Design review: a 93-residue minibinder against a bacterial gingipain propeptide domain-containing protein

The target is a gingipain propeptide domain-containing protein from bacteria; the sequence shown may be one domain of it.

Target sequence: MKKLIMAFAGLILSLGLMQSVDAKTIQVSALEDFNTTNPPAEIHVQMNANTRLDYDLMLFQGFQVTGKVVPQNGGFVFVPVSYVNFQEESLPITKEFPAVYKGRAGLIRQNQPFFLVFPDNGPDTFQYYVPSVSDMD

Starting binder sequence: SSFRLLSKEEIDRRLDRLEKRVIRMGYSIDEREVVEAIKELKEAALSVLELRRRGLMSSKEFKRQLRAVKALASFLYAMQQEIERRRRRRRRR

A model of the two together, with the target as the first chain:
């Protein structure tokens, strides 16, 4: 696992496509079908890992998140606007936390996992994701 | 010691409190707090399973509570691994 992550980071640097290696790459699942090249104005995702957006805001694994979609360079930027918590309450996200889609252009199907790159949101002592066996392939 | 079976309302309150504690733990890792949080989460999880077994929790409620337990456990497991990683680094110094 660690070896594959380091190899990926080395590849990005070698190609001169420098992105922040400290940026938060988070897996989510689509809750509907959409096409990245002609995305709807708004999509819904389920978090597959916990990530902190702000001091008092963590999107826990399993949260359903609604976000605006801004088309960009063959992909899109996802801007969360609300989430459904463990109590099934819909709560607003009033600050902007733009997350860049990381993947191929094309159709994303309902329940399909994909990656969003969230900005580094300050002093979180660690970012965590527990990979599944399927992620190791 | 024995676990007391928590009511549905007590489980909700505990999971809500744990959620808030976990958010704060992300800024500073305290081994004692992590151990205590895992114990409290385990008690809630066992109560969820028992209430479901007794037919006192609907399938919908059960799935909701388990999502919360799974997410919090995932976070606390990651913190426990980070504590062990830091302990190993200190021993090598």
């Amino acid at each position: 696992m660690k070896k594959l992550i380091m190899a990926f980071a080395g590849l990005i640097l070698s190609l001169g496509l420098m992105q922040s290696v400290d940026a938060k790459t988070i897996q989510v699942s689509a809750l509907e079908d959409f096409n990245t090249t002609n995305p709807p104005a708004e999509i819904h995702v389920q978090m597959n890992a916990n990530t902190r957006l702000d001091y008092d805001l963590m999107l826990f694994q399993g949260f359903q998140v609604t976000g605006k979609v801004v088309p960009q360079n063959g992909g899109f930027v996802f801007v969360p606007v609300s989430y459904v918590n463990f109590q099934e309450e819909s709560l607003p996200i009033t600050k902007e936390f733009p997350a860049v889609y990381k993947g191929r252009a094309g159709l994303i199907r309902q329940n399909q996992p994909f990656f969003l790159v969230f900005p580094d949101n300050g002093p979180d002592t660690f970012q965590y994701y527990v990979p599944s066996v399927s992620d190791m392939d | 010691s024995s676990f007391r079976l928590l009511s549905k309302e007590e489980i909700d309150r505990r999971l809500d409190r744990l959620e808030k504690r976990v958010i704060r733990m992300g800024y500073s890792i305290d081994e004692r707090e992590v151990v205590e949080a895992i114990k409290e989460l385990k008690e809630a999880a066992l109560s969820v399973l028992e209430l479901r077994r007794r037919g006192l929790m609907s399938s919908k409620e059960f799935k909701r509570q388990l999502r919360a337990v799974k997410a919090l456990a995932s976070f606390l497991y990651a913190m426990q691994q980070e504590i062990e990683r830091r302990r190993r680094r200190r021993r090598r110094r």

Every structure, contact, gain and loss described here was computed, and none was measured in a laboratory.

1. The first round began from the starting design, which served as the parent sequence, the best design so far. It combined two substitutions: E to K at position 19 and A to S at position 78. In the parent, binder E19 on helix 1 lay against target F60 and F86, while binder A78, far along helix 3, rested on target Y128. The double variant ranked far worse, so the parent stayed. No reliable placement on the target was predicted for it, so there are no new contacts to read. The first substitution reversed a charge and the second added a small polar group, but this round cannot say which mattered.

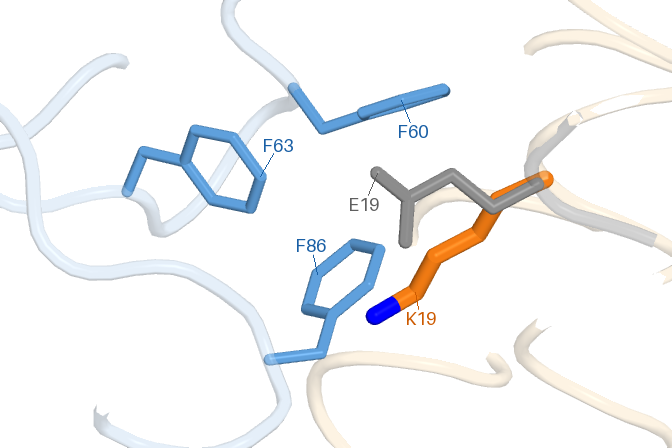
E to K at position 19, laid onto the earlier design's pose, near target F60, F63 and F86; the old side chain is gray, the new one orange and the target's residues blue. Each close-up shows one of several predicted models, with close polar atoms joined by dashes; only those that persist from model to model count as bonds in the text.

2. Three neighboring positions on helix 3 changed together: A to P at 68, A to G at 71 and L to R at 72. Binder A68 had packed against target F86. Binder A71 had touched target F60, Q61 and F86 while its backbone hydrogen-bonded to N50, and binder L72 had covered F60. The triple variant was expected to be a far weaker binder and was dropped. Its predicted position on the target was too uncertain to interpret. Proline usually disrupts the middle of a helix, which may be part of the reason, though the three changes cannot be separated.

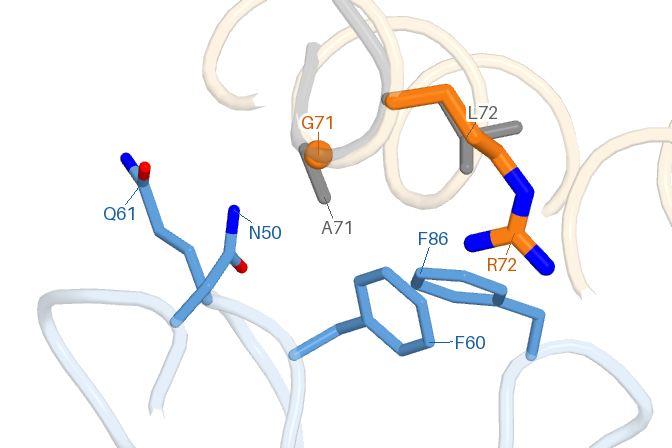
A to G at position 71 and L to R at position 72, laid onto the earlier design's pose, with target N50, F60, Q61 and F86.

3. This round joined Y to H at position 27, R to S at position 64 and F to M at position 75. Binder Y27, in the loop after helix 1, had packed on target R52, Y55 and P123, and its side chain had hydrogen-bonded to the backbone of Y55. Binder R64 had reached the backbone of target F86 and lain against E88, and binder F75 had covered M58. Predicted affinity fell sharply, and the parent was kept. Once more the model could not settle on a binding position. One plausible contributor is the loss of a positive charge beside the target's acidic E88, but the round does not isolate it.

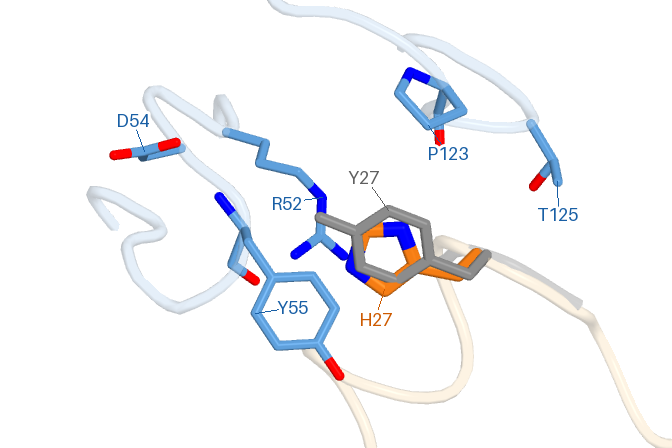
Y to H at position 27, laid onto the earlier design's pose, with target R52, D54, Y55, P123 and T125.

4. The next set was D to K at position 16, K to R at position 60 and F to E at position 75. Binder D16 had no steady contact with the target, K60 only grazed target E88, and F75 packed on target M58. This variant scored far above the parent and replaced it. In its model, binder R60 formed a salt bridge with E88, and binder E75 hydrogen-bonded to target N50 while still lying against M58. Binder K16 came loosely near Q87 and E89, and binder E19 gave up its contact with F86. The new polar and charged pairings probably helped, but the credit belongs to the set of three.

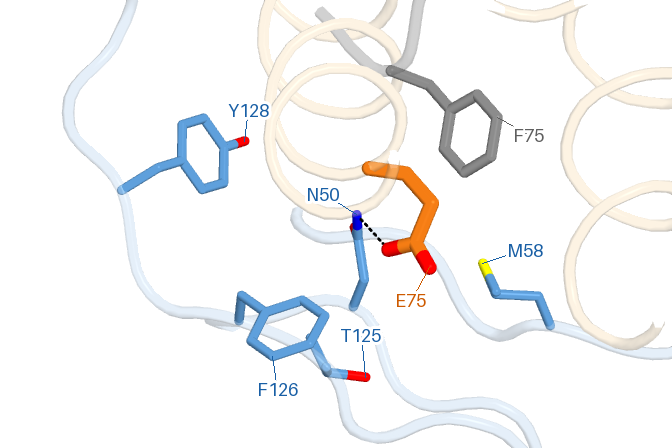
F to E at position 75, with target N50, M58, T125, F126 and Y128.

5. Two conservative changes followed: I to V at position 23 and K to R at position 42. Binder I23, near the end of helix 1, packed on target D56, M58 and F60, and its backbone hydrogen-bonded to R52. Binder K42 on helix 2 was only loosely near target D137. The result was about level with the parent, which was retained. The pose shifted a little; V23 kept the backbone bond and the packing on D56 and F60 but not on M58, and R42 had no lasting contact. Since both changes preserved the character of the side chain, a small effect is unsurprising.

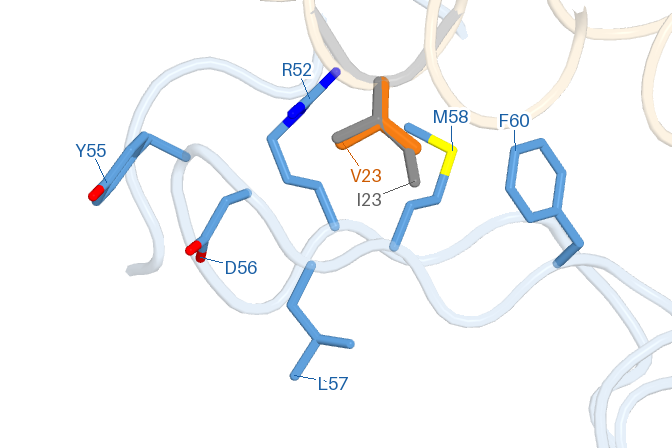
I to V at position 23, with the old binder laid onto the new pose, near target R52, Y55, D56, L57, M58 and F60.

6. Position 23 changed again, this time I to L, together with R to I at position 60. Binder I23 had the contacts just described, and binder R60 held its salt bridge to target E88. The pair ranked worse and was not carried forward. In a shifted pose, L23 kept its backbone bond to R52 and its packing on D56, but met L57 instead of M58 and F60. I60 touched nothing steadily, although binder Y27 regained a hydrogen bond to the backbone of target Y55. An uncharged isoleucine cannot form a salt bridge, which likely contributed, though the leucine may have as well.

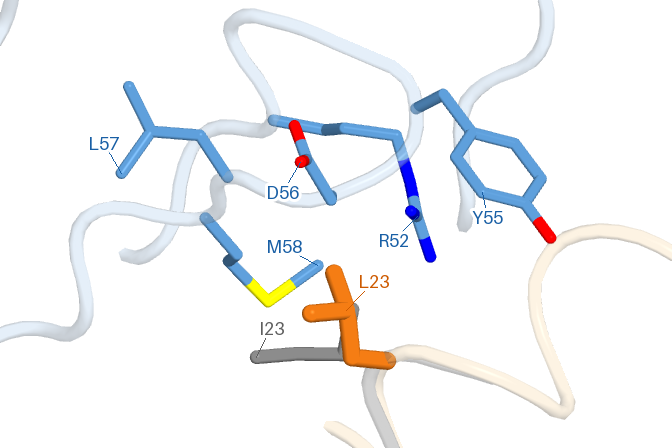
I to L at position 23, with the old binder laid onto the new pose, near target R52, Y55, D56, L57 and M58.

7. A single substitution, A to M at position 71, tested the middle of helix 3. Binder A71 packed on target F60, Q61 and F86, with its backbone hydrogen-bonded to N50. The change was expected to hurt binding badly, and the parent remained in place. M71 still touched the same three target residues, but the backbone bond to N50 was gone. Binder V22 also lost its packing on F60, while E19 picked up F86. Methionine is much bulkier than alanine, so it may have been too large for this close approach.

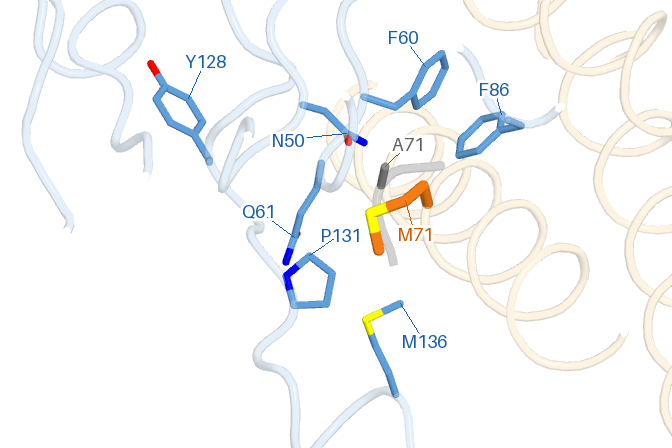
A to M at position 71, with target N50, F60, Q61, F86, Y128, P131 and M136.

8. Also on helix 3, R to L at position 67 was tried alone. Binder R67 made only loose contact with target Q61, G62 and F86. Predicted affinity was essentially unchanged, so the parent was kept. L67 remained loosely near Q61 and F86, and binder Y27 again gained a hydrogen bond to the backbone of target Y55. With so little contact before or after, the charge at this position seems to have contributed little.

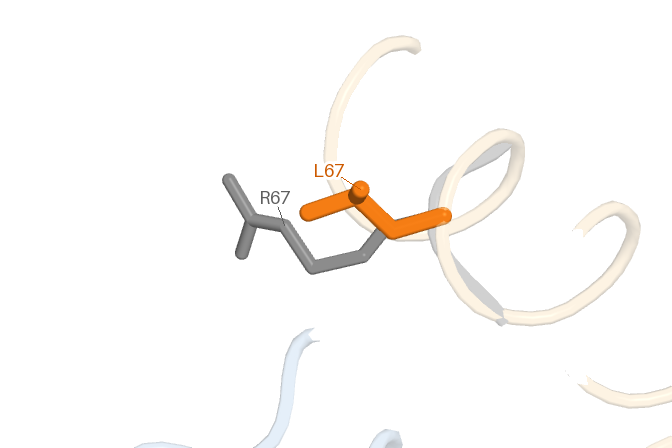
R to L at position 67, with the old binder laid onto the new pose; no target residue is close enough to be drawn.

9. This round paired V to I at position 22 with A to G at position 45. Binder V22 on helix 1 packed on target F60, and binder A45 on helix 2 packed on target M136. The pair ranked better and became the new parent. I22 still covered F60, G45 was left only near V133, and binder L72 added packing on F86. Isoleucine offers slightly more greasy surface to the aromatic F60, a likely benefit, but the glycine was never tested separately.

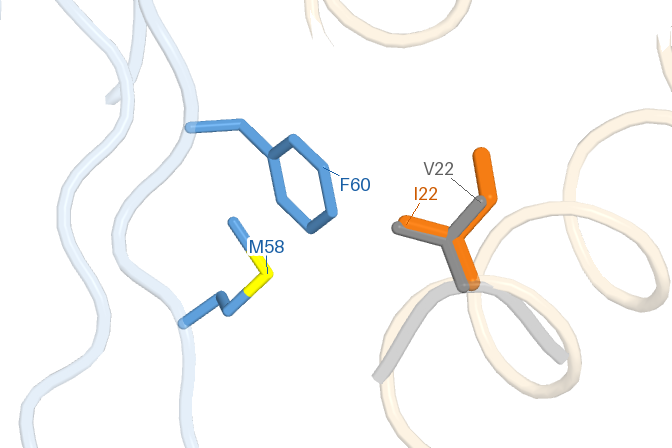
V to I at position 22, with target M58 and F60.

10. A to K at position 68 was made by itself. Binder A68 sat against target F86, close to where binder R64 worked. The variant was expected to be a weaker binder, and the parent held. K68 still packed on F86 and binder E19 gained contact with it too, but R64 lost both its hydrogen bond to the F86 backbone and its packing on E88, and R67 lost G62. The longer side chain may have crowded out the arginine's more useful contacts.

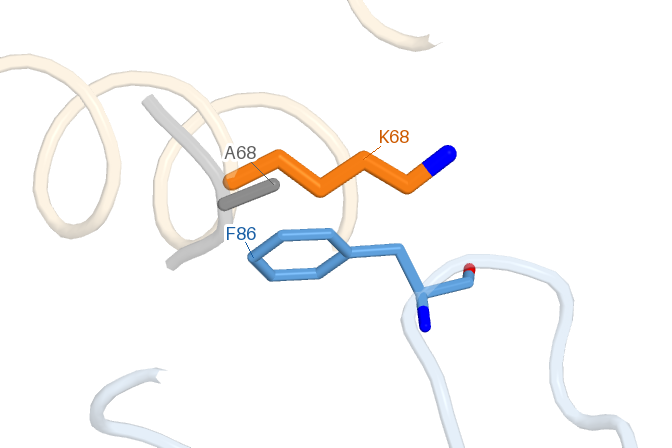
A to K at position 68, beside target F86.

11. At position 42, K to L was next, again alone. In the current parent, the side chain of binder K42 hydrogen-bonded to the backbone of target M136 and packed on that residue. Predicted affinity fell, and the substitution was not adopted. The pose shifted and L42 had no steady partner, though binder I29 and M79 both gained packing on target F126. Leucine cannot make the hydrogen bond that lysine made, which probably outweighed those gains.

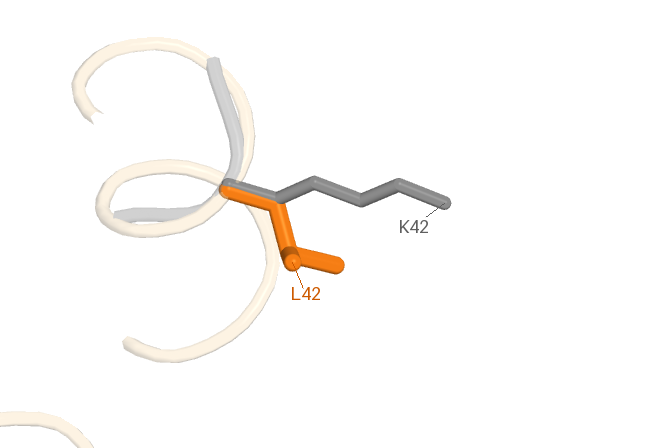
K to L at position 42, with the old binder laid onto the new pose; no target residue is close enough to be drawn.

12. Position 16 came up again with K to V as the only change. Binder K16, on helix 1, came only loosely near target Q87. This variant scored above the parent and took its place. In a slightly shifted pose, V16 packed properly on Q87. A compact, uncharged side chain may sit against this residue more easily than a long, charged one.

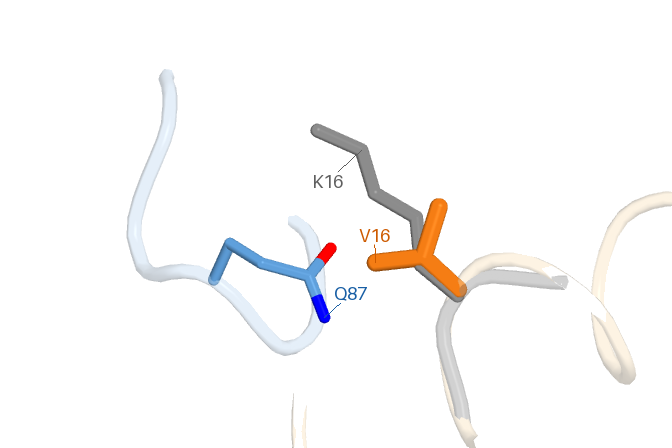
K to V at position 16, with the old binder laid onto the new pose, beside target Q87.

13. Two earlier positions were combined here: K to M at 42 and A to V at 68. In the new parent, binder K42 packed on target F8, and binder A68 still packed on F86. The double variant ranked worse, leaving the parent unchanged. Both new side chains kept those contacts, and binder E19 gained F86. However, the pose shifted, R60 lost its salt bridge to target E88, R64 lost its bond to the F86 backbone, and I23 lost M58. The extra bulk at 68 may have disturbed the nearby arginines, although the loss of charge at 42 cannot be excluded.

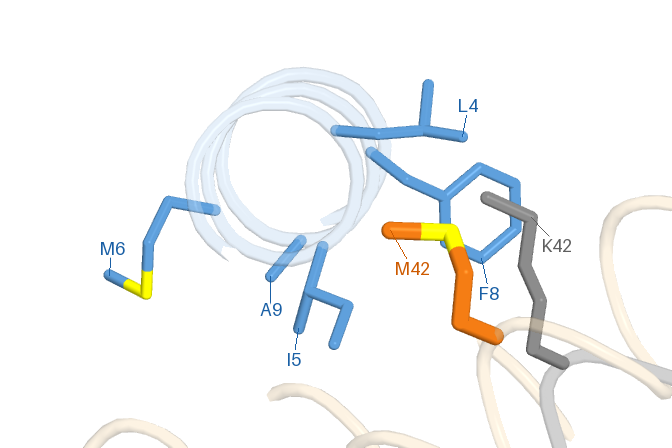
K to M at position 42, with target L4, I5, M6, F8 and A9.

14. I to A at position 29 trimmed a side chain in the loop after helix 1. Binder I29 had no steady contact with the target in this parent. The change was predicted to be neutral, and the parent was retained. A29 made no steady contact either, despite a small shift in pose. Removing greasy bulk that touches nothing would be expected to cost little.

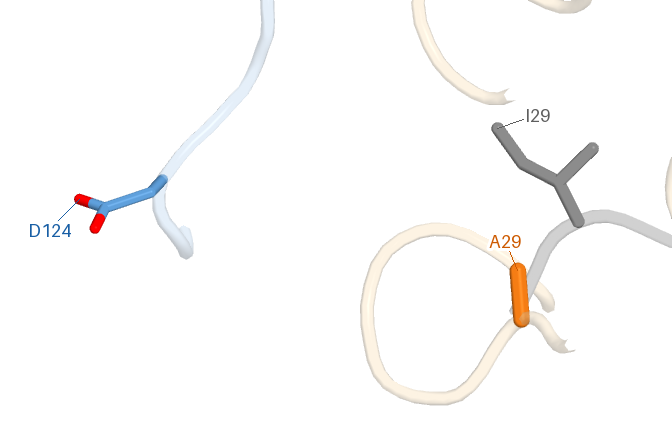
I to A at position 29, near target D124.

15. V to L at position 16 was paired with M to A at position 79. Binder V16 packed on target Q87, while binder M79, on helix 3, had no steady contact. The pair was expected to hurt, and neither change was kept. L16 touched Q87 only loosely. Elsewhere, the shifted pose gained contacts: binder A79, I29 and E82 all met target F126, and Y27 bonded to the Y55 backbone. The larger leucine may fit less well beside Q87, but the round does not separate the two changes.

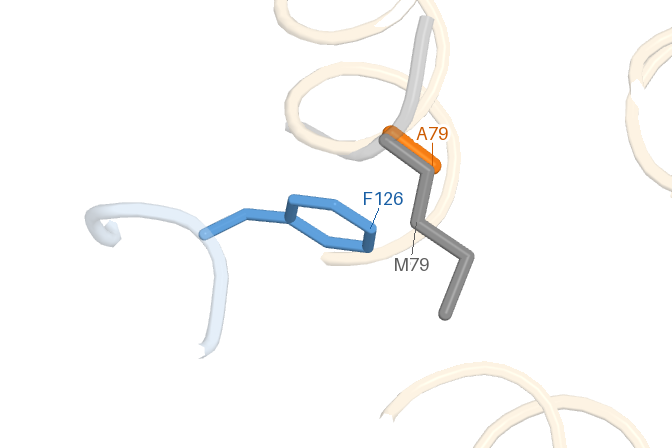
M to A at position 79, with the old binder laid onto the new pose, beside target F126.

16. The next variant carried K to F at position 39, K to Y at position 42 and R to E at position 64. Binder K39 touched nothing steadily, K42 packed on target F8, and R64 bonded to the F86 backbone and lay against E88. It scored far below the parent and was set aside. The model placed the binder differently: F39 packed on target F60, F63, N85 and F86, while Y42 packed on M58 and F60 and hydrogen-bonded to the backbone of L57 and M58. E64 had no steady contact. A negative charge there would be repelled by target E88, a likely factor, and the new aromatic contacts did not rescue the prediction.

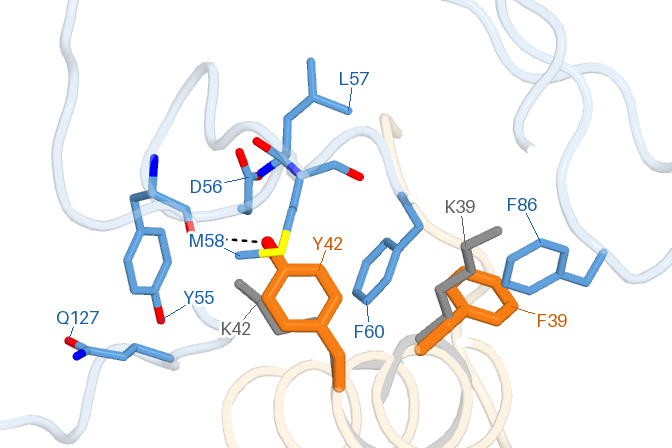
K to F at position 39 and K to Y at position 42, with the old binder laid onto the new pose, near target Y55, D56, L57, M58, F60, F86 and Q127.

17. A to S at position 78, seen earlier beside a charge reversal, was now tested alone. Binder A78 was only loosely near target Y128. The variant came out level with the parent, which stayed. S78 had no steady contact, and Y27 gained its bond to the Y55 backbone in a shifted pose. The small serine appears tolerable here, which shifts suspicion for the first round's large loss toward K at position 19, although the parent had changed in between.

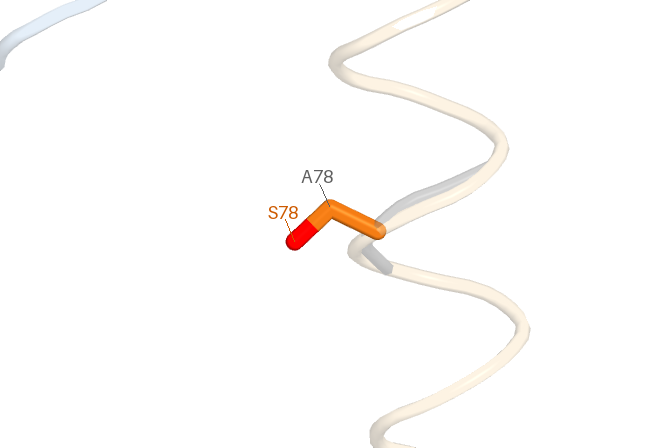
A to S at position 78, with the old binder laid onto the new pose; no target residue is close enough to be drawn.

18. R to E at position 89 reversed a charge near the far end of helix 3. Binder R89 had no steady contact with the target. Predicted affinity barely moved, and the parent was not replaced. E89 also touched nothing steadily, while binder L41 and L49 gained packing on target M136 and V133 in a shifted pose. A side chain this far from the target would be expected to matter little.

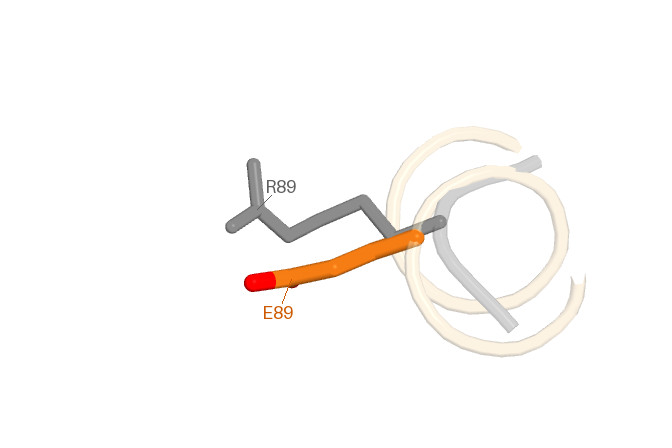
R to E at position 89, with the old binder laid onto the new pose; no target residue is close enough to be drawn.

The best design overall was the variant from round 12. It differs from the start by V16, I22, G45, R60 and E75, and it is predicted to bind far better than the starting design.

Final binder sequence: SSFRLLSKEEIDRRLVRLEKRIIRMGYSIDEREVVEAIKELKEAGLSVLELRRRGLMSSREFKRQLRAVKALASELYAMQQEIERRRRRRRRR

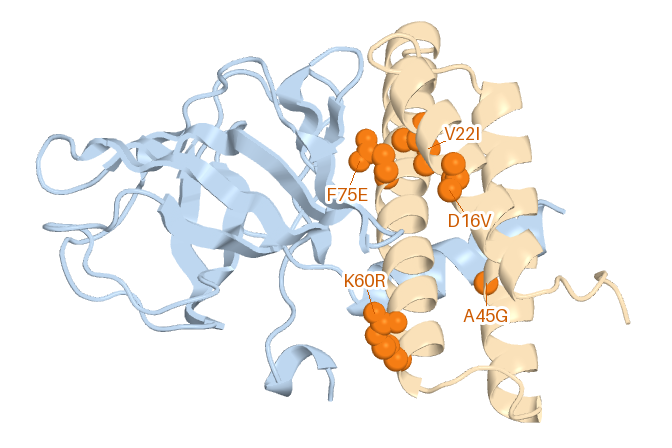
The whole final complex, with the target pale blue, the binder pale orange and the side chains that differ from the start shown as orange spheres.

The predictions favor a binder that covers the target's greasy patch around F60 and F86 and also answers its polar edge at N50 and E88. On helix 1, positions 22 and 23 call for branched, greasy side chains: isoleucine served at both, and valine at 23 looked tolerable. Position 16 did best with compact valine; leucine there fell short, but only in company with another change. On helix 3, position 71 should stay small, since methionine alone cost a great deal. Position 68 also favors alanine: lysine alone ranked worse, and valine did so alongside another change.

Positive charge appears useful opposite target E88. Arginine at 60 and 64 fills that role in the final model, and the variants that removed either one ranked lower, though always with other edits present. Glutamate at 75 can reach N50 while still covering M58, but its benefit was seen only as part of a set. At position 42, lysine is the safest choice; arginine looked neutral beside another change, while leucine alone ranked worse.

The changes to avoid are bulk at 68 or 71, negative charge at 64, and probably lysine at 19. Positions 29, 67, 78 and 89 tolerated the single changes tried, so they offer room for adjustment. New contacts alone are a poor guide, because several variants gained them and still ranked worse.